# Fitting a minibinder to an Algoriphagus receiver domain

How do you cover an oily patch of protein when charged side chains lie all around it? Nonpolar groups benefit from being buried, while charges need either water or a partner. That was the problem posed by our target, a response regulator receiver domain-containing protein from Algoriphagus. All structures here, and all judgments about binding, were computed rather than measured.

The target sequence: MPLLNIKREILIVEDDQHFHMMLKKAFLTLDPNLTLHSFFDGLDAIEFVRDPMEDSDKQYKSVILLDLTMPILDGWGFLDLFKSLPQEVQDQYTIFIVSSSINKSDRDKALTYSSVKHYYTKPLLVADFNQILKACDEALD

The starting 93-residue minibinder: SRAQELKAQLASYQEKFYRLAKMHIDDLDSPAAKARLRAFTARVKGNFKRGNAEVAGLDTDSPENLARIREQMDGVNRASKQIADMYLRAIAQ

This is the structural model for those sequences.
Amino acid sequence: MPLLNIKREILIVEDDQHFHMMLKKAFLTLDPNLTLHSFFDGLDAIEFVRDPMEDSDKQYKSVILLDLTMPILDGWGFLDLFKSLPQEVQDQYTIFIVSSSINKSDRDKALTYSSVKHYYTKPLLVADFNQILKACDEALD
Amino acid sequence: SRAQELKAQLASYQEKFYRLAKMHIDDLDSPAAKARLRAFTARVKGNFKRGNAEVAGLDTDSPENLARIREQMDGVNRASKQIADMYLRAIAQ
């Protein structure tokens, strides 16, 4: 009988420590086996994405929760660099923007990036957490 | 102190700028593009050295001292955005 290698993975890319703590508590309550990675700027996040993990058996997309405002490399800089990566790397991820900005211009711009699936305005609702977790169940092609 | 914390954060920002610069330079194929980013990096290194000297003695948490350290951190963020933009322009050609 083959072992099941399903492992949900979320990358939280956000400079606010308190928001990280809130997200971690909420997600781990819903799925205690979830793998969470915390990045406090876009540089650490893009380096992680560029340097793939050893899991050659990866079967499901990982989710990136991306804030737009951060030091060093902000969310826009992350998106621009992410778009320049090989397509097979991009295809491993689904990006959700999570931002305090209610600016329609920001939302419209973010949704022009093909890897961005949705734009959430803070705070996140219960349905948003469930939608994000469901995106972790999307199979790689 | 807050001033000491910000100075440590400034050093961390500068180190991250060098990581970002290396990542971009290593990814380029064009020797001319690499040379442009290397020259910019060298100029930024000089700016960092001068900025570090300027804030070295700022040890108290006066609003003036904290603002001066934050100004140096803003400069690092601007340099980081500029080198990413230079890289993106180079790969678009």
């Amino acid at each position: 009988m083959p072992l099941l290698n399903i492992k949900r993975e979320i990358l939280i890319v956000e400079d606010d420590q308190h928001f990280h703590m809130m997200l971690k508590k909420a997600f781990l309550t819903l799925d205690p086996n979830l793998t969470l990675h915390s990045f406090f700027d876009g540089l650490d996040a893009i380096e992680f994405v560029r340097d793939p993990m050893e899991d050659s058996d990866k079967q499901y997309k990982s989710v990136i929760l991306l804030d737009l405002t951060m030091p060093i490399l902000d969310g826009w800089g992350f998106l621009d660099l992410f778009k320049s990566l090989p397509q097979e790397v991009q295809d491993q991820y689904t990006i959700f923007i999570v931002s305090s900005s209610i600016n329609k211009s920001d939302r419209d711009k973010a949704l022009t990036y093909s890897s961005v699936k949705h734009y959430y305005t803070k705070p996140l609702l219960v349905a948003d957490f469930n939608q994000i977790l469901k995106a972790c169940d999307e199979a790689l092609d | 102190s807050r001033a000491q914390e910000l100075k440590a954060q400034l050093a961390s920002y500068q180190e991250k700028f060098y990581r970002l610069a290396k990542m971009h330079i290593d990814d380029l194929d064009s020797p001319a593009a690499k040379a442009r980013l290397r020259a910019f990096t060298a100029r930024v290194k000089g700016n960092f050295k001068r900025g570090n000297a300027e804030v070295a003695g700022l040890d108290t948490d006066s609003p003036e001292n904290l603002a001066r350290i934050r100004e140096q951190m803003d400069g690092v963020n601007r340099a980081s955005k500029q080198i990413a933009d230079m890289y993106l322009r180079a790969i678009a050609q």

The binder met the site with its first and third helices. The target offered nonpolar surface, including Leu43, Pro71, Ile72 and Leu81, alongside the charges of Asp41, Asp44, Glu47 and Arg50. A script chose the mutations, and each candidate was built on and compared with the template, meaning the best design so far.

## His24→Phe

We begin in the binder's first helix, where His24→Phe replaced a ring resting against target Leu81. The predicted verdict on binding: greatly improved. This candidate became the template.

Phenylalanine touched the same leucine, so the likely explanation lay in the ring's chemistry. Histidine has polar nitrogens that are costly to take out of water, whereas phenylalanine offers leucine a matching hydrocarbon surface.

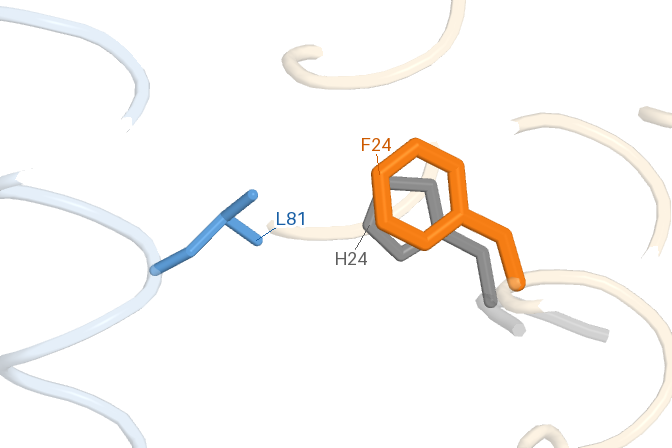
His24→Phe beside target Leu81, with the old side chain in gray, the new one in orange and the target in blue. Each close-up shows one of several predicted models, with close polar atoms joined by dashes; the text goes by what most predictions agree on, which may be fewer bonds.

## Ser80→Val

Over in the third helix, Ser80→Val changed a small polar residue touching target Ile72. In this variant, modelled recognition of the target was about equal to that of the template, which was kept.

Valine also reached target Leu73, and binder Arg19 settled against target Glu47, yet the extra contacts brought no evident benefit.

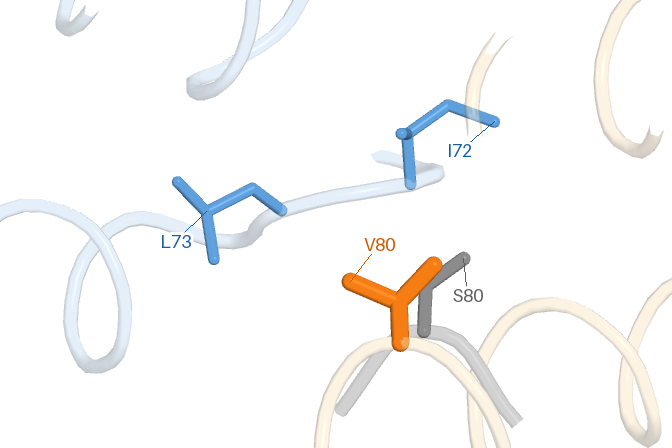
Ser80→Val with target Ile72 and Leu73.

## Ala84→Leu

One turn along, Ala84→Leu enlarged a side chain that only grazed target Leu73. Scoring the candidate suggested better binding, and Leu84 joined Phe24 in the template.

The leucine reached target Gly77 and Leu81, although binder Leu88 lost touch with the latter. Glycine has no side chain, so leucine plausibly filled space above it that alanine had left open.

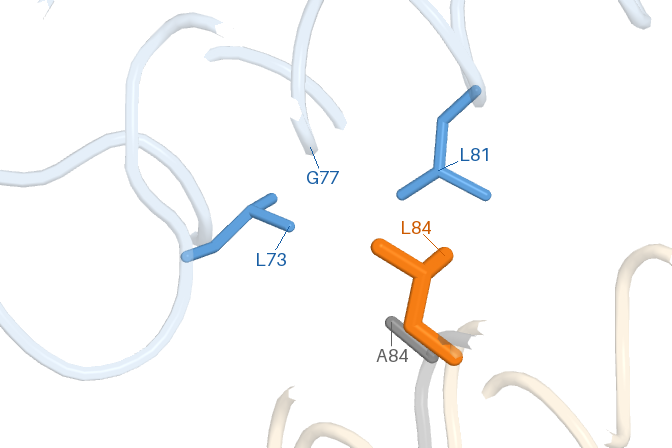
Ala84→Leu with target Leu73, Gly77 and Leu81.

## Met23→Ile + Leu88→His

Binder Met23 lay against target Ile46 and Arg50, and binder Leu88 against target Asp80. It seemed that Met23→Ile + Leu88→His left predicted affinity lower, and the pair was dropped.

Isoleucine met target Glu47 and Arg50, while histidine hardly reached Asp80. Binder Leu20 gained target Leu73, but binder Asp27 lost its salt bridge to Arg50, and binder Leu84 lost target Leu81. Those losses may have mattered, though either mutation could have caused them.

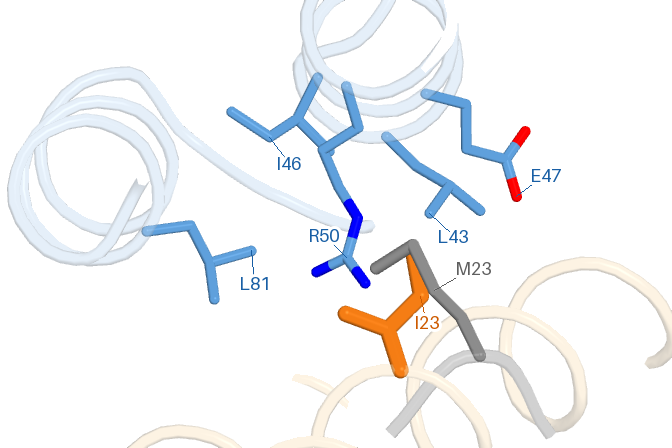
Met23→Ile with target Ile46, Glu47 and Arg50.

## Lys16→Arg + Leu20→Phe

Binder Lys16 formed a salt bridge with target Asp41 and touched Leu43 and Ile72, while binder Leu20 also leaned on Leu43. The takeaway for Lys16→Arg + Leu20→Phe: computed binding deteriorated sharply, so the template stood.

Arginine kept the bridge but lost Leu43. Phenylalanine added target Leu73, and binder Met23 added target Glu47. Perhaps the bulkier pair fitted less comfortably, but their effects could not be separated.

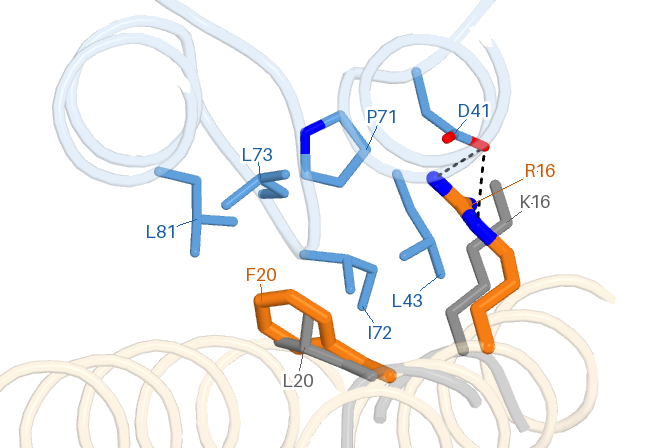
Lys16→Arg + Leu20→Phe with target Asp41, Leu43, Ile72 and Leu73.

## Arg2→Glu

Arg2→Glu reversed a charge near the start of the binder, where arginine had no lasting contact with the target. The computed verdict on binding: essentially steady, with the template unchanged.

Glutamate found no partner either, presumably sitting too far away for its charge to matter.

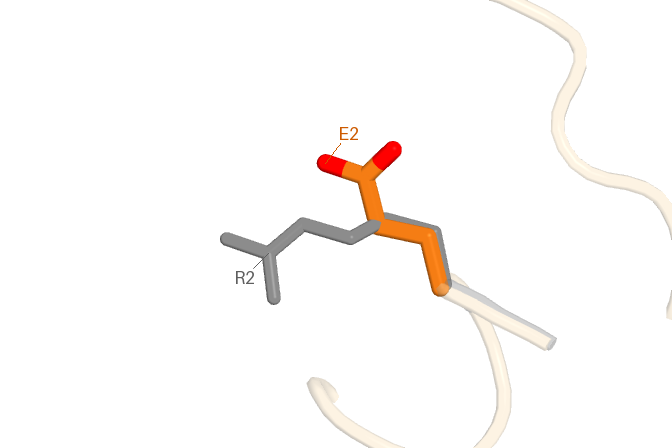
Arg2→Glu, with the old binder laid onto the new pose and no target residue near enough to draw.

## Phe17→Met

Phe17→Met replaced a first-helix ring that merely brushed target Ile72. Predicted recognition in this variant roughly matched the template's, and Phe17 stayed.

Methionine made the same glancing contact, which suggested that this position contributed little to the interface.

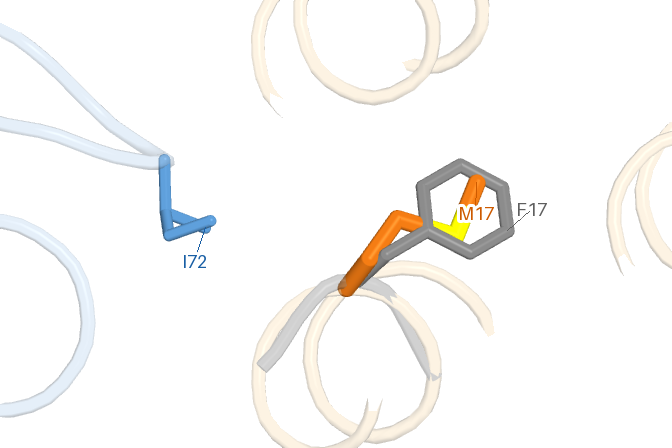
Phe17→Met beside target Ile72.

## Asp27→Arg + Leu84→Ile

Binder Asp27 paired with target Arg50, and binder Leu84 covered target Gly77 and Leu81. Scoring Asp27→Arg + Leu84→Ile suggested poorer binding, so neither was retained.

Two positive charges now sat together, and isoleucine touched target Leu73 in place of leucine's partners. Binder Met23 and Leu88 picked up target Glu47 and Leu81, respectively. Charge repulsion, isoleucine's different branching or both could have explained the decline.

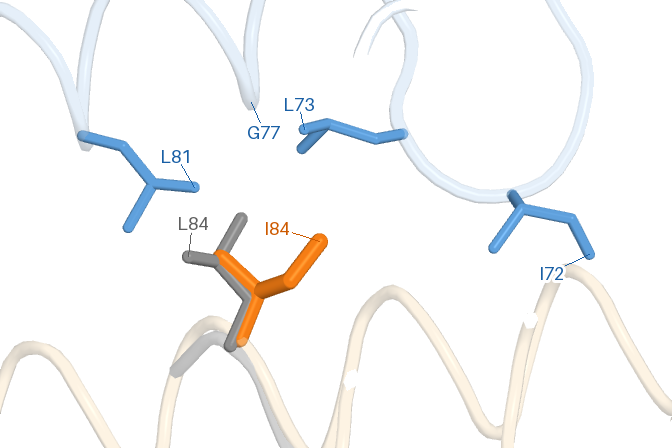
Leu84→Ile with target Leu73, Gly77 and Leu81.

## Lys16→Tyr

Recall that binder Lys16 bridged to target Asp41 while lying along Leu43 and Ile72. It appeared that Lys16→Tyr left modelled affinity much lower, and the lysine was kept.

Tyrosine still touched Asp41 and Ile72, but the salt bridge and the Leu43 contact were gone. Lysine probably did two jobs here, with its slender carbon chain meeting nonpolar surface and its charged tip meeting acid.

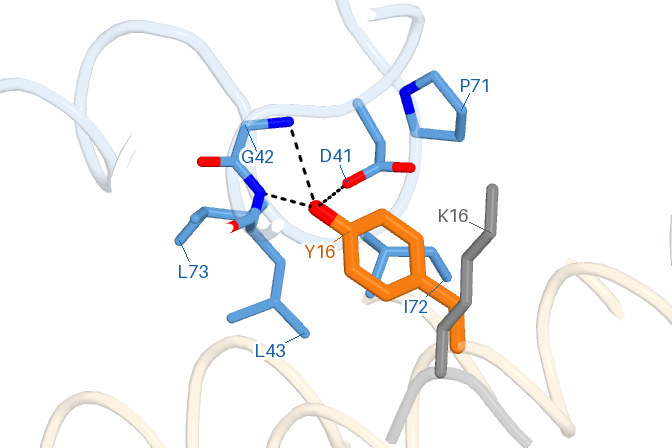
Lys16→Tyr with target Asp41, Leu43 and Ile72.

## Tyr13→Phe + Asp27→Glu

Binder Tyr13 rested on target Pro71 and Ile72, while binder Asp27 bridged to target Arg50. The takeaway for Tyr13→Phe + Asp27→Glu: predicted binding held about steady, and the template remained.

Both replacements preserved those contacts. Apparently the tyrosine hydroxyl was dispensable, and the salt bridge could accommodate a longer acid.

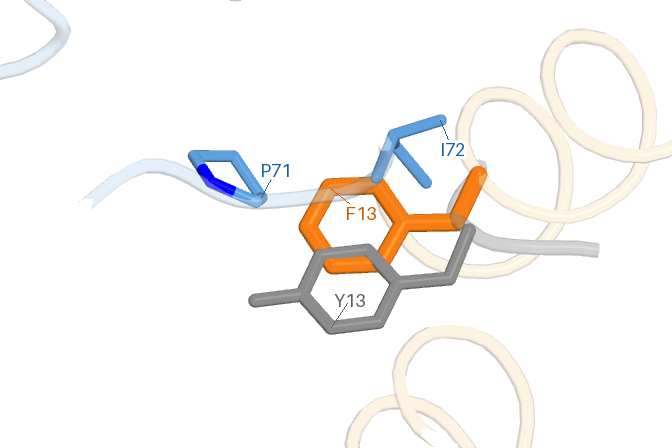
Tyr13→Phe with target Pro71 and Ile72.

## Ser80→Ala

Ser80→Ala removed the hydroxyl from the binder serine next to target Ile72. The modelled verdict on binding: about the same, so the mutation was not carried forward.

Alanine still touched Ile72, implying that the hydroxyl had added little.

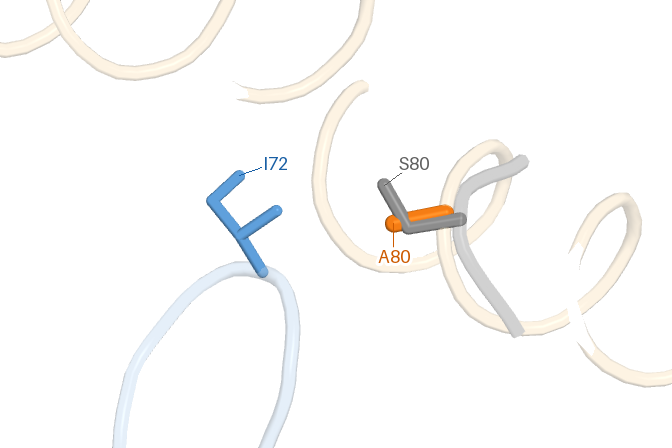
Ser80→Ala beside target Ile72.

## Gln9→Arg + Ser80→Val

Gln9, in the binder's first helix, had no stable target contact, while Ser80 touched target Ile72. In the Gln9→Arg + Ser80→Val variant, predicted recognition was better than in the template, and both mutations were adopted.

Arginine found no steady partner, valine stayed on Ile72, and binder Met23 lost target Ile46, so the contacts did not explain the gain. Longer-range attraction to the target's acids was conceivable. But valine alone had been neutral on an earlier template, and arginine was never tried alone, so neither could claim the credit.

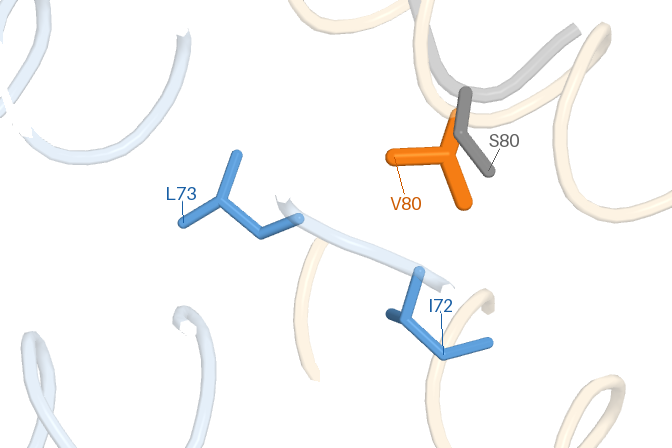
Ser80→Val with target Ile72 and Leu73.

## Lys16→Val + Met23→Arg

In this template, binder Lys16 bridged to target Asp41 and Asp44 and touched Leu43 and Ile72, while binder Met23 lay against target Arg50. Scoring Lys16→Val + Met23→Arg suggested far poorer binding, and the candidate was discarded.

It could not be placed reliably on the target, leaving no contacts to interpret. Removing lysine's charge and putting a positive charge near Arg50 were both plausible causes.

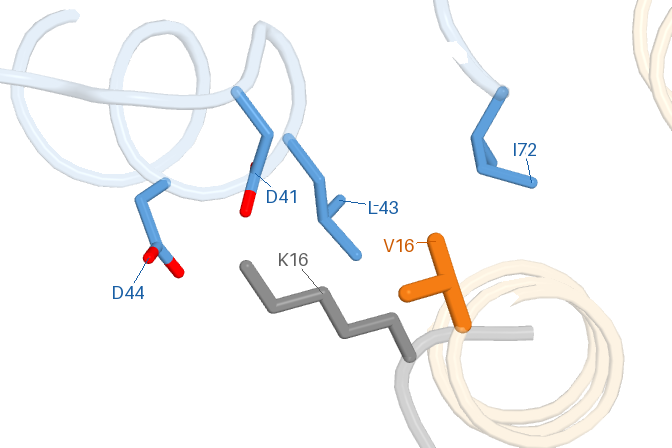
Lys16→Val with target Asp41, Leu43, Asp44 and Ile72.

## Leu88→Tyr

Back in the third helix, binder Leu88 leaned on target Asp80. It seemed that Leu88→Tyr left expected affinity far lower, so leucine stayed.

Yet tyrosine touched target Asp80 and Leu81 and hydrogen-bonded to the backbone of both. Those contacts did not account for the result. Possibly, accommodating a large ring with a polar tip cost more than the new bonds returned.

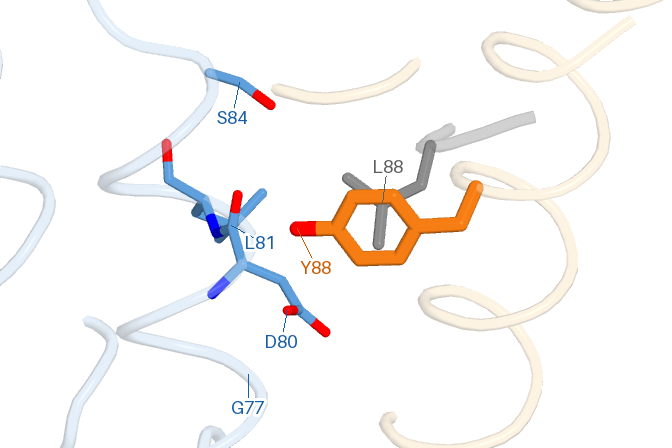
Leu88→Tyr with target Gly77, Asp80, Leu81 and Ser84.

## Tyr13→Ile

Tyr13→Ile exchanged the binder ring covering target Pro71 and Ile72 for a branched side chain. The takeaway here: predicted binding deteriorated greatly, and the template was retained.

Isoleucine held Ile72 but missed Pro71, and binder Asn77 lost its hydrogen bond to the Ile72 backbone. Aromatic faces often sit well against proline, which might explain why phenylalanine had been tolerated here.

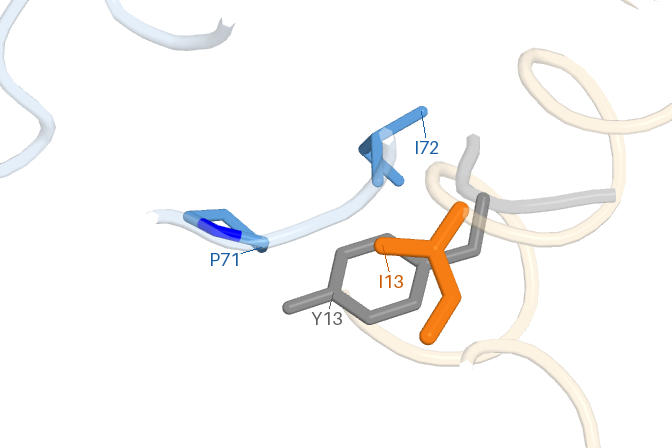
Tyr13→Ile with target Pro71 and Ile72.

## Tyr13→Arg + Met23→Gln

Tyr13→Arg + Met23→Gln replaced that same ring over target Pro71 and Ile72, along with the methionine beside target Arg50. The computed verdict on binding: much worse, and neither mutation was kept.

Arginine retained the ring's partners, and glutamine hydrogen-bonded to target Glu47 and Arg50. However, binder Arg19 lost target Leu43, and binder Asp27 lost its bridge to Arg50. Polar groups may have been poor substitutes for nonpolar surface at either position.

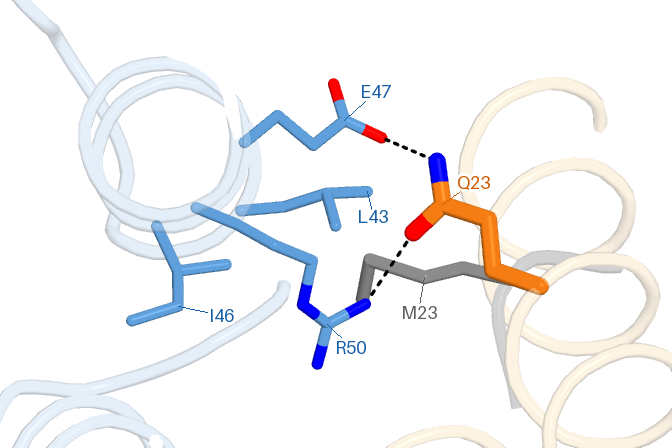
Met23→Gln with target Leu43, Ile46, Glu47 and Arg50.

## Asn77→Gly

Asn77→Gly removed the third-helix side chain that hydrogen-bonded to the backbone of target Ile72. Modelled recognition in this variant was poorer than in the template, which kept its asparagine.

Glycine made no lasting contact. The missing bond was the likely cause, although glycine's flexibility can also destabilize a helix.

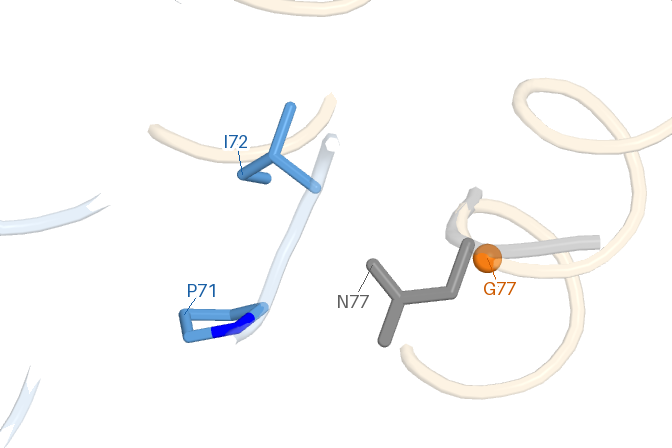
Asn77→Gly with target Pro71 and Ile72.

## Met23→Lys + Val80→Ile

Binder Met23 touched target Arg50, and binder Val80 touched target Ile72. Scoring Met23→Lys + Val80→Ile suggested much poorer binding, and the pair was set aside.

No trustworthy arrangement of the complex emerged. Lysine might have repelled Arg50, or isoleucine might have crowded Ile72.

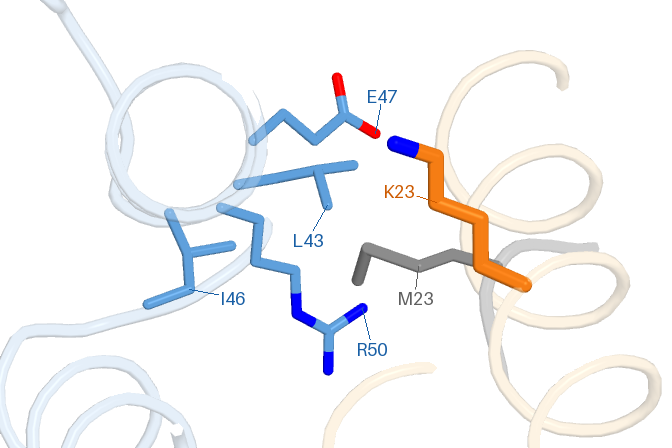
Met23→Lys with target Leu43, Ile46, Glu47 and Arg50.

## His24→Phe + Ala84→Leu + Gln9→Arg + Ser80→Val

The best design carried these four mutations. Its interface was modelled with confidence, and its predicted binding was far better than that of the starting design.

Its sequence: SRAQELKARLASYQEKFYRLAKMFIDDLDSPAAKARLRAFTARVKGNFKRGNAEVAGLDTDSPENLARIREQMDGVNRAVKQILDMYLRAIAQ

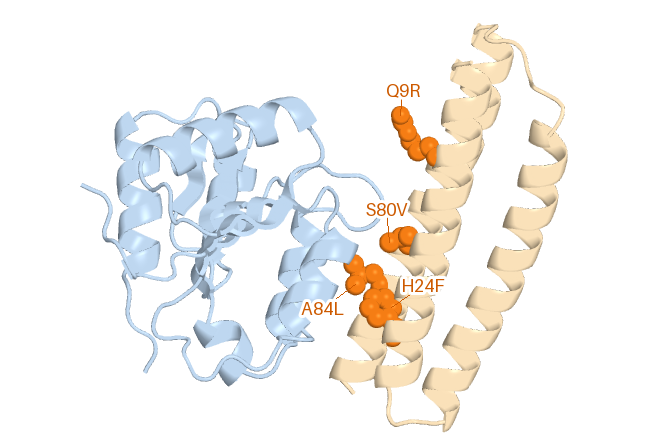
The whole final complex, with the target in pale blue, the binder in pale orange and the side chains that differ from the start as orange spheres.

So what did this target want from a binder? Around its Leu81 and Gly77, the predictions favored well-fitted nonpolar side chains: phenylalanine at binder position 24 and leucine at 84. Along the target's Pro71 and Ile72 loop, they favored an aromatic ring at binder position 13 and a hydrogen-bonding asparagine at 77. Lysine at 16 suited the boundary between acidic and oily surface, and an acid at 27 appeared to suit target Arg50.

The case for binder Met23 and Leu20 was less direct, since they changed only in pairs, and binder Arg19, bridging target Asp44 and Glu47, was never varied. Binder positions 2 and 17 tolerated the replacements tried, while 80 accepted serine, alanine or valine, with Arg9 and Val80 favored as a pair.

The predictions argued against losing the ring at binder position 13, the lysine at 16 or the asparagine at 77, against tyrosine at 88 and, more tentatively, against positive charge beside target Arg50. Extra contacts alone were a poor guide, since several candidates gained them while predicted binding stood still or fell.